The target is a bacterial copper chaperone.

Target sequence: MKIIKFKTNMNSEGRVAGVAPFLDGSENISSWQVNTEHPDKVLSVAGEQIEPGQIKELVKKAGFEAEVIRVQGIGGVDL

Starting antibody Fv, numbered sequentially along each chain: VH: QVQLVQSGAEVKKPGSSVKVSCKASGGDLSLYGNHWVRQAPGQGLEWIGRIILILDVINYNQKFKGRATITADKSTSTAYMELSSLRSEDTAVYYCARDHKGYQYLSGYWGQGTLVTVSS VL: QIQLTQSPSSLSASVGDRVTITCSASSSILLIYWYQQKPGKAPKAWIYYTDKLASGVPSRFSGSGSGTDYTLTISSLQPEDFATYYCQQFDFYSITFGGGTKVEIK

A model of the two together, with the target as the first chain:
Amino acid sequence: MKIIKFKTNMNSEGRVAGVAPFLDGSENISSWQVNTEHPDKVLSVAGEQIEPGQIKELVKKAGFEAEVIRVQGIGGVDL
Amino acid sequence: QVQLVQSGAEVKKPGSSVKVSCKASGGDLSLYGNHWVRQAPGQGLEWIGRIILILDVINYNQKFKGRATITADKSTSTAYMELSSLRSEDTAVYYCARDHKGYQYLSGYWGQGTLVTVSS
Amino acid sequence: QIQLTQSPSSLSASVGDRVTITCSASSSILLIYWYQQKPGKAPKAWIYYTDKLASGVPSRFSGSGSGTDYTLTISSLQPEDFATYYCQQFDFYSITFGGGTKVEIK
Repeated sequence: MKIIKFKTNMNSEGRVAGVAPFLDGSENISSWQVNTEHPDKVLSVAGEQIEPGQIKELVKKAGFEAEVIRVQGIGGVDL
Repeated sequence: QVQLVQSGAEVKKPGSSVKVSCKASGGDLSLYGNHWVRQAPGQGLEWIGRIILILDVINYNQKFKGRATITADKSTSTAYMELSSLRSEDTAVYYCARDHKGYQYLSGYWGQGTLVTVSS
Repeated sequence: QIQLTQSPSSLSASVGDRVTITCSASSSILLIYWYQQKPGKAPKAWIYYTDKLASGVPSRFSGSGSGTDYTLTISSLQPEDFATYYCQQFDFYSITFGGGTKVEIK
């Protein structure tokens, strides 16, 4: 189980809904959330066998950009 | 396969609090969104809020902020919703529900509902 | 907070009729979700992402719309379709529901 955090350019509140079909379609993603109140519009993703590059591609298909901030192991420990 | 089993019906006086529990069988409760939705008799659905433990996220419908407290305990696989300062319009069936990954819609795992009646 | 207005609040129709339920948002949204609820039961997810049927939902159901105006259509009403249907949106950090449309079979 990993948690991956991304800085994103999700600047419109309504646009977070647009990423949902892409992230929800991944079998490896267990949950995700975007903190749109944070200046960096931080996307948090939890899942098994998730990789930053795969998630970046899903976000790009939704029309946004994502940059990895960090990767965390089980219990929030950085990997 | 996840089952969500809620605590039993409650009768409360105005001004008191209620805490409803939702025990998940199967799966890891911390990995998914755990939502609370209520339905007053003969009325529609109203979202209260949700928790995603592994992401350290709690969100409330603004209407309930300050009165609702949502928590979860991974070790007992149980989510909780506490509503304070009860009034008669809080009489409703309270449902817990698990989302489908994100928190946009409540995909199919719902508890059986807990009737909370607020009367003097 | 976005308000969803469903129309009609109730309707009666005959088996075989085409039924259309509308859901109007107070401001533009990207996606709508629909739930079916039968009396005494928890709601069931019915249509997601505006036009995708949840597992087990018969093909006579369809969803459509964009912006502020969304519909759920039953092409040929069946007796088991008696229920209340709720629309739901997620934008701006919260979930809101429409007031519901009760479908009754004549």

All structures and changes in binding described here are computed predictions, not measurements.

## Mutant 1

Heavy I54V with light L30I leaves predicted affinity about the same, so the starting design remains the running best. In CDR-H2, heavy Ile54 rests against target Met1, Ile3 and Ala46, while the shorter valine reaches only Ala46. In CDR-L1, light position 30 trades target Gly14 and Ala17 for Arg15 and Gly18.

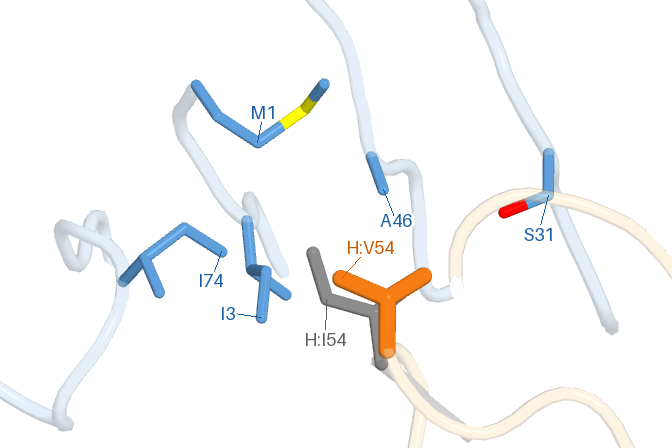
Heavy I54V near target Met1, Ile3, Ala46 and Ile74, with the old side chain gray, the new one orange and target residues blue. Dashes in these pictures mark polar contacts in a single prediction; only those that persist from model to model count as bonds in the text.

## Mutant 2

Heavy L31T with light Y49F comes out behind in the prediction. Heavy Thr31 keeps the contact with target Met1 and the backbone hydrogen bond to target Ser31. Light Phe49 still lies against target Pro21 and Asp24, but lacks the hydroxyl that bonds to Asp24, which is the likelier cost.

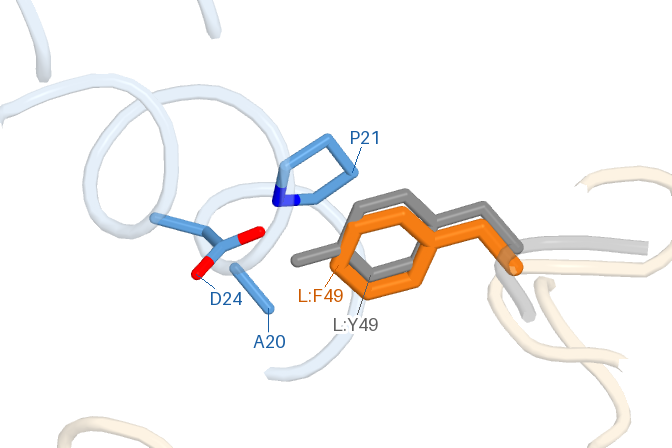
Light Y49F beside target Ala20, Pro21 and Asp24.

## Mutant 3

With heavy H100Y/Y103R and light F92N, predicted affinity increases, and all three carry forward. In CDR-H3, heavy position 103 leaves target Gln33 to hydrogen bond with the backbone of Asp24, an acidic residue that may suit arginine. Light Asn92 keeps target Glu13 and adds Val16 and a bond to the Val34 backbone. Heavy Tyr100 makes no consistent contact, and the three contributions cannot be separated.

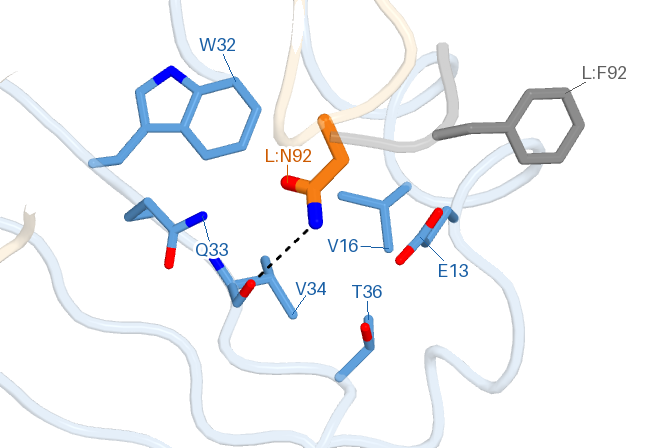
Light F92N near target Glu13, Val16 and Val34, with the old binder overlaid on the new pose.

## Mutant 4

Heavy Y32N/R50A falls far behind the new running best in the prediction. Heavy Asn32 only grazes target Ser30, where the tyrosine packs, and heavy Ala50 loses a marginal contact with target Gln33. Light Asn92 also lets go of target Val16 and Val34, so the larger side chains may support the interface indirectly.

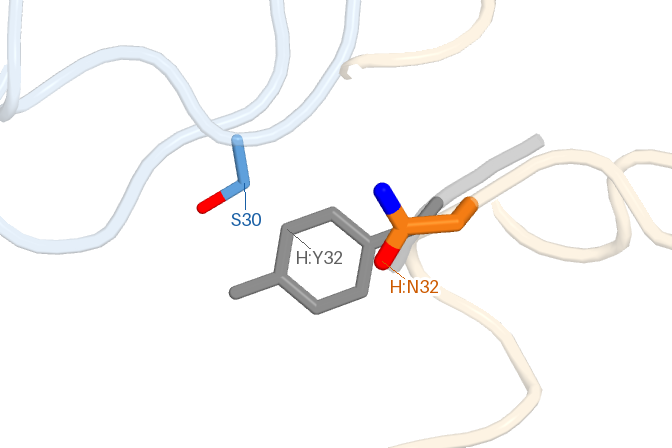
Heavy Y32N next to target Ser30.

## Mutant 5

For heavy I54F/L55I with light Y93R, predicted affinity decreases. Heavy Phe54 takes over target Ser31, Trp32 and Ser44 from heavy position 55, which now meets only target Gln33. Light Arg93 exchanges hydrogen bonds to target Thr36 for a salt bridge with Glu37. The pose shifts and light chain contacts with target Pro21 are lost, perhaps to accommodate the bulky ring.

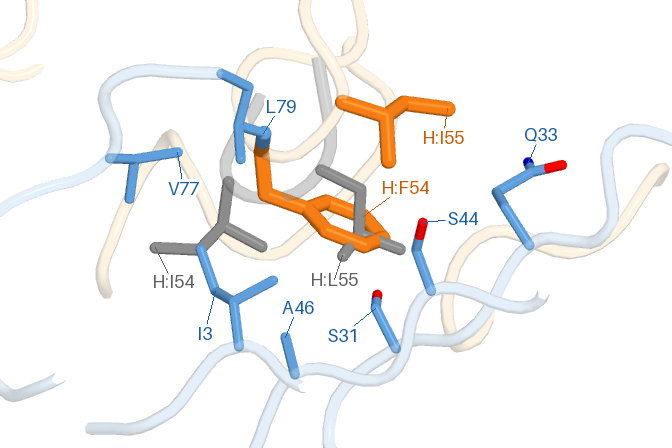
Heavy I54F/L55I against target Ile3, Ser31, Gln33, Ser44 and Ala46.

## Mutant 6

Heavy V57T plus light N92G sharply decreases predicted affinity. Heavy Thr57 retains target Gln33, but light Gly92 gives up close packing with target Glu13 and Val16, along with the Val34 backbone bond. Having no side chain, glycine may also loosen CDR-L3.

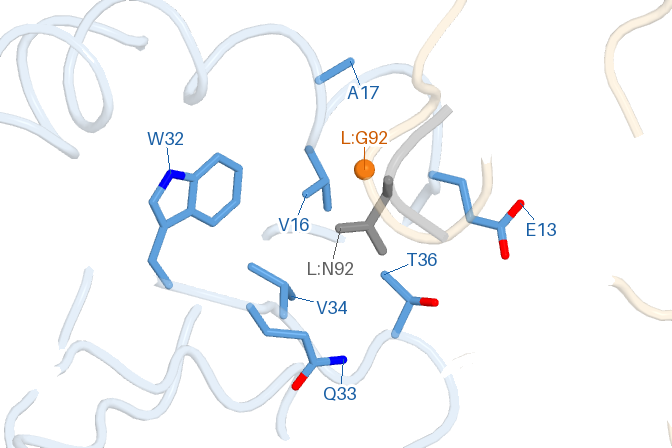
Light N92G near target Glu13, Val16, Ala17 and Val34.

## Mutant 7

The prediction puts heavy R50S with light L30Y/L31T far behind. Light Tyr30 settles against target Gly14, but light Thr31 loses target Pro21, and light Tyr49 stops packing against target Pro21 and Asp24. A small polar residue probably covers this helix less well than leucine. Removing heavy Arg50, as in mutant 4, may also contribute.

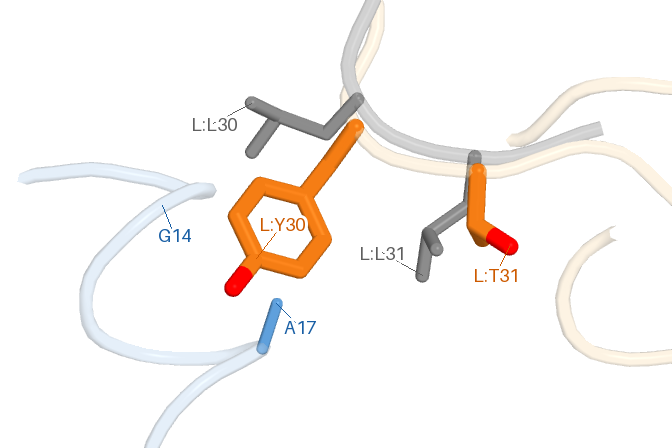
Light L30Y/L31T near target Gly14 and Ala17, with the old binder overlaid on the new pose.

## Mutant 8

Combining heavy L31E with light N92D/Y93R brings a large decrease in predicted affinity. New polar contacts appear: heavy Glu31 bonds to target Ser30, light Asp92 to target Thr36, and light Arg93 pairs with target Glu37. They apparently cannot offset the lost bond to the target Val34 backbone and the packing lost by heavy Tyr32 and Ile54.

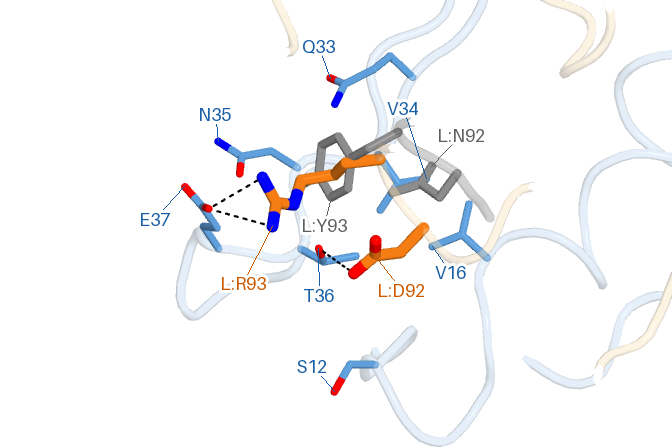
Light N92D/Y93R near target Val16, Val34, Thr36 and Glu37.

## Mutant 9

Heavy R103V with light D91R comes out far behind in the prediction. Heavy Val103 loses the hold on target Asp24, having no side chain donor to replace arginine's. Light Arg91 meets target Glu13, but neighbouring light Asn92 loses target Val16 and Val34. Either loop could be responsible.

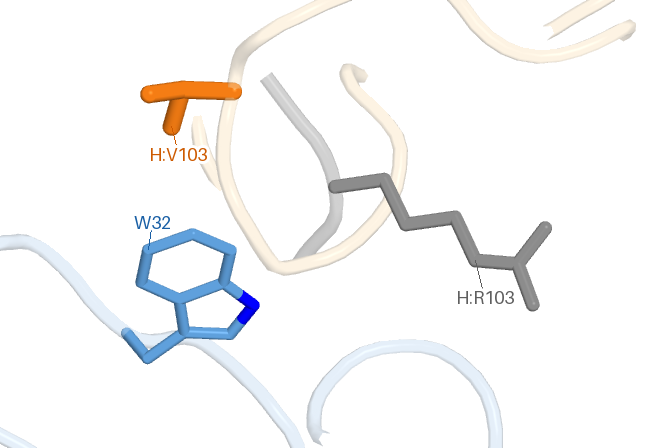
Heavy R103V by target Trp32, with the old binder overlaid on the new pose.

## Mutant 10

With heavy K101D/R103Y and light N92S, predicted affinity decreases steeply. No reliable pose emerges, so contacts cannot explain the result. One possibility is that removing two positive charges and adding a negative one makes CDR-H3 a poor match for target Asp24 and Glu27.

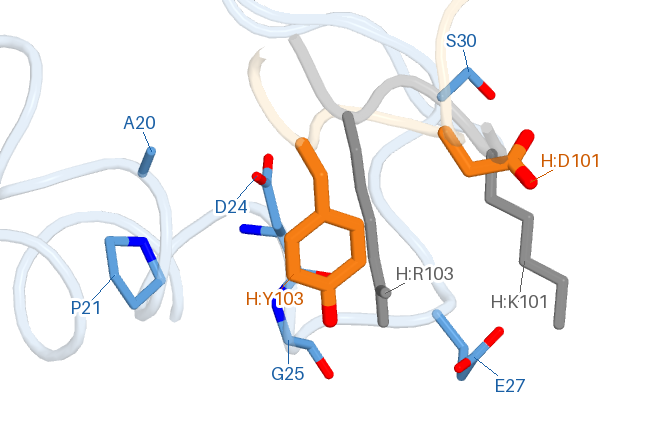
Heavy K101D/R103Y near target Asp24, Glu27 and Ser30, with the mutant overlaid on the earlier pose.

## Mutant 11

Heavy I52Q/G102T with light D91R ends up far behind in the prediction. All three original residues only brush the target, and the mutant's placement is too uncertain to interpret. Threonine might crowd a turn that needs glycine, and light D91R also appears in the unfavorable mutant 9.

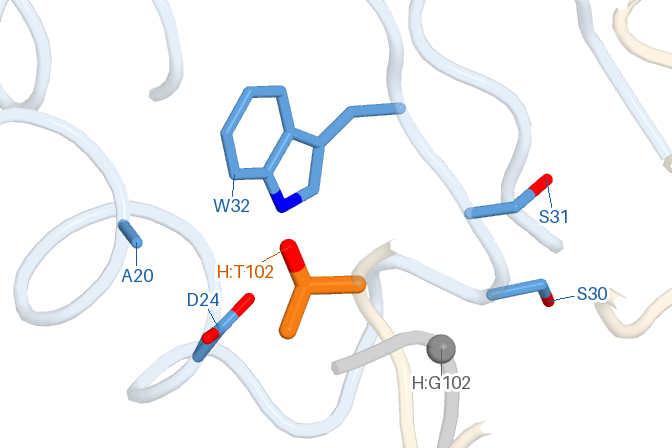
Heavy G102T near target Asp24, Ser30 and Ser31, with the mutant overlaid on the earlier pose.

## Mutant 12

Heavy L31S with light Y93N comes out level in the prediction and is not kept. Heavy Ser31 makes only faint contact with target Met1 and Ser31. Meanwhile, the light chain swaps partners: Asn93 bonds to the target Val34 backbone, and light Asn92 to target Thr36. Keeping both partners engaged may explain the tolerance.

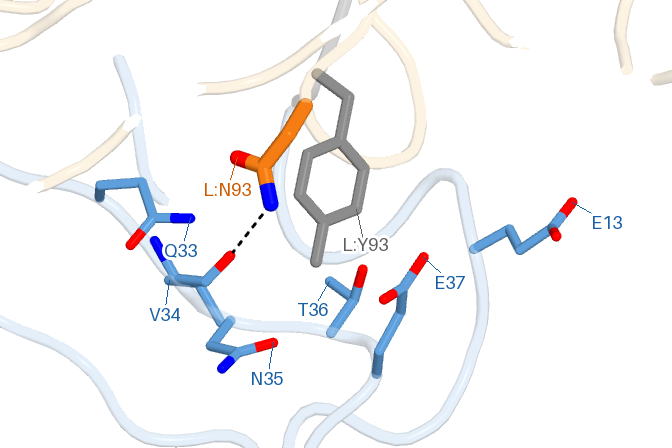
Light Y93N near target Gln33, Val34 and Thr36.

## Mutant 13

Heavy L31I/R103N together with light N92R decreases predicted affinity. Heavy Ile31 preserves the backbone bond to target Ser31, but heavy Asn103 leaves target Asp24 for Trp32. Light Arg92 keeps only target Glu13, losing Val16 and Val34. The lost hydrogen bonds at these last two binder positions are plausible causes.

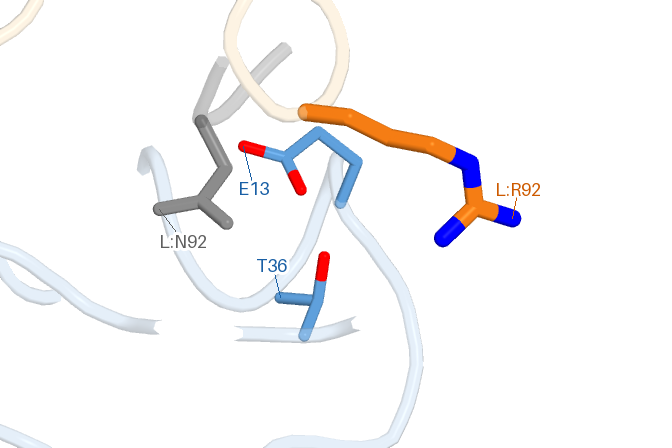
Light N92R near target Glu13 and Thr36, with the old binder overlaid on the new pose.

## Mutant 14

Heavy S107L with light N92F comes out ahead in the prediction and becomes the running best. The restored light Phe92 now lies against target Val16, Val34 and Thr36, so nonpolar packing may substitute for the asparagine's hydrogen bond. Heavy Leu107 has no stable target contact, yet heavy Gln104 gains a backbone bond to target Asp24 and light Phe90 reaches target Ala17. The leucine might act by reshaping CDR-H3, though its effect is not isolated.

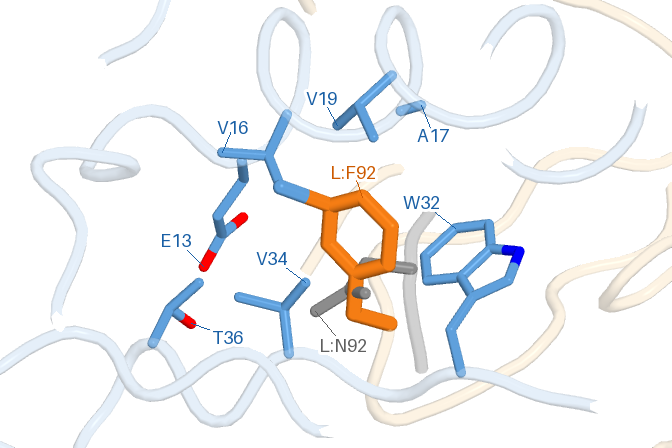
Light N92F among target Val16, Trp32, Val34 and Thr36.

## Mutant 15

Heavy N59T with light I29S leaves predicted affinity essentially unchanged, and the running best stands. Heavy position 59 skims target Gln33 with either side chain, while light Ser29 gains only a glancing contact with target Gly14. Both positions look peripheral.

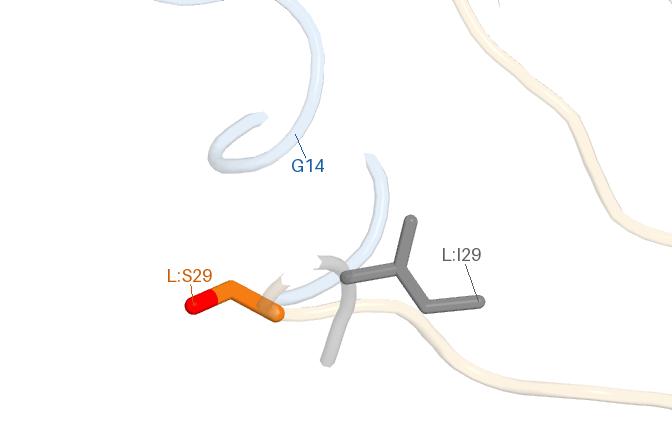
Light I29S beside target Gly14.

## Mutant 16

For heavy L55A/R103Q, predicted affinity decreases greatly. Heavy Leu55 covers target Ser31, Trp32, Ser44 and Ala46, a patch of sheet that alanine seems too short to fill. Heavy Gln103 also weakens the contact with target Asp24, so both mutations may contribute.

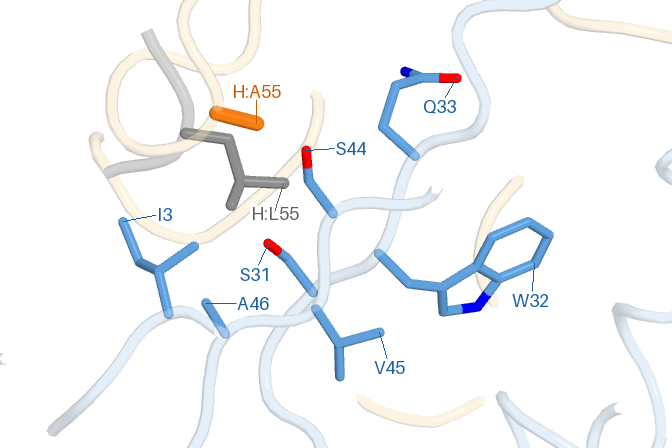
Heavy L55A over target Ser31, Trp32, Ser44 and Ala46.

## Mutant 17

Heavy L55D with light Y33R lands far behind in the prediction. Heavy Asp55 forms a salt bridge with target Lys5 and hydrogen bonds to Gln33 and Ser44, but these may not repay the cost of desolvating a charge and losing leucine's packing. Light Arg33 loses a slight contact with target Asp24, and light Phe90 comes off target Ala20.

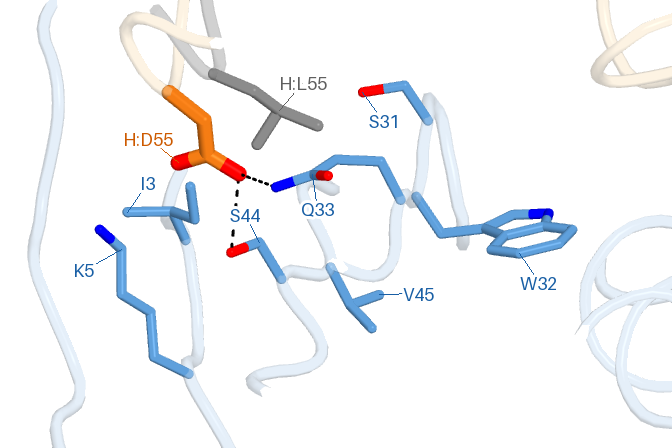
Heavy L55D near target Lys5, Gln33 and Ser44.

## Mutant 18

With heavy N34H and light Y93D, predicted affinity increases, and both are kept. Light Asp93 hydrogen bonds to target Gln33, replacing the tyrosine's bonds to target Thr36 and Glu37. Heavy position 34 makes no lasting target contact before or after. The contacts alone do not explain the gain.

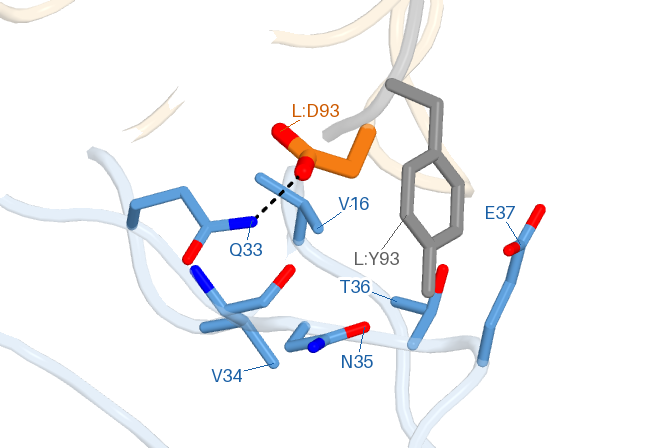
Light Y93D near target Gln33, Thr36 and Glu37.

## What the predictions favor

Mutant 18 is the overall best, far ahead of the start in the prediction. It carries heavy N34H/H100Y/Y103R/S107L and light Y93D, with light position 92 back at phenylalanine.

Final sequence: VH: QVQLVQSGAEVKKPGSSVKVSCKASGGDLSLYGHHWVRQAPGQGLEWIGRIILILDVINYNQKFKGRATITADKSTSTAYMELSSLRSEDTAVYYCARDYKGRQYLLGYWGQGTLVTVSS VL: QIQLTQSPSSLSASVGDRVTITCSASSSILLIYWYQQKPGKAPKAWIYYTDKLASGVPSRFSGSGSGTDYTLTISSLQPEDFATYYCQQFDFDSITFGGGTKVEIK

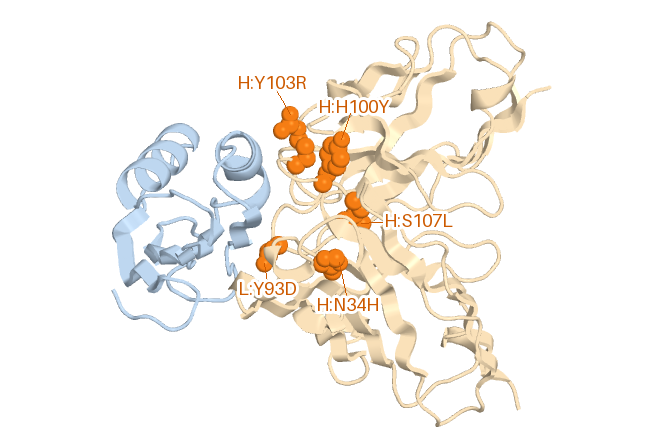
The final complex, with the target pale blue, the binder pale orange and side chains that differ from the start as orange spheres.

On the target's sheet, the confidently predicted final interface uses medium aliphatic side chains. Heavy Leu55 covers target Ile3, Ser31, Trp32, Ser44 and Ala46, flanked by heavy Ile54, Val57 and Leu31. Around the target's helix, the predictions favor nonpolar and aromatic cover from light Leu30, Leu31 and Phe90 and heavy Tyr105.

Polar groups complete the fit. Light Tyr49 and the heavy Gln104 backbone bond to target Asp24, light Asp91 pairs with target Arg15, and light Asp93 bonds to target Gln33. The predictions also favor designs with heavy Arg103 and with phenylalanine or asparagine at light 92, although neither position is among the main final contacts.

They disfavor mutants that shrink or charge heavy Leu55, replace heavy Arg50 or Arg103, remove the light Tyr49 hydroxyl, or put glycine at light 92 or arginine at light 91 to 93. Since every mutant combines mutations, these preferences are inferences. A new salt bridge is no guarantee of higher predicted affinity when existing packing is lost along with it.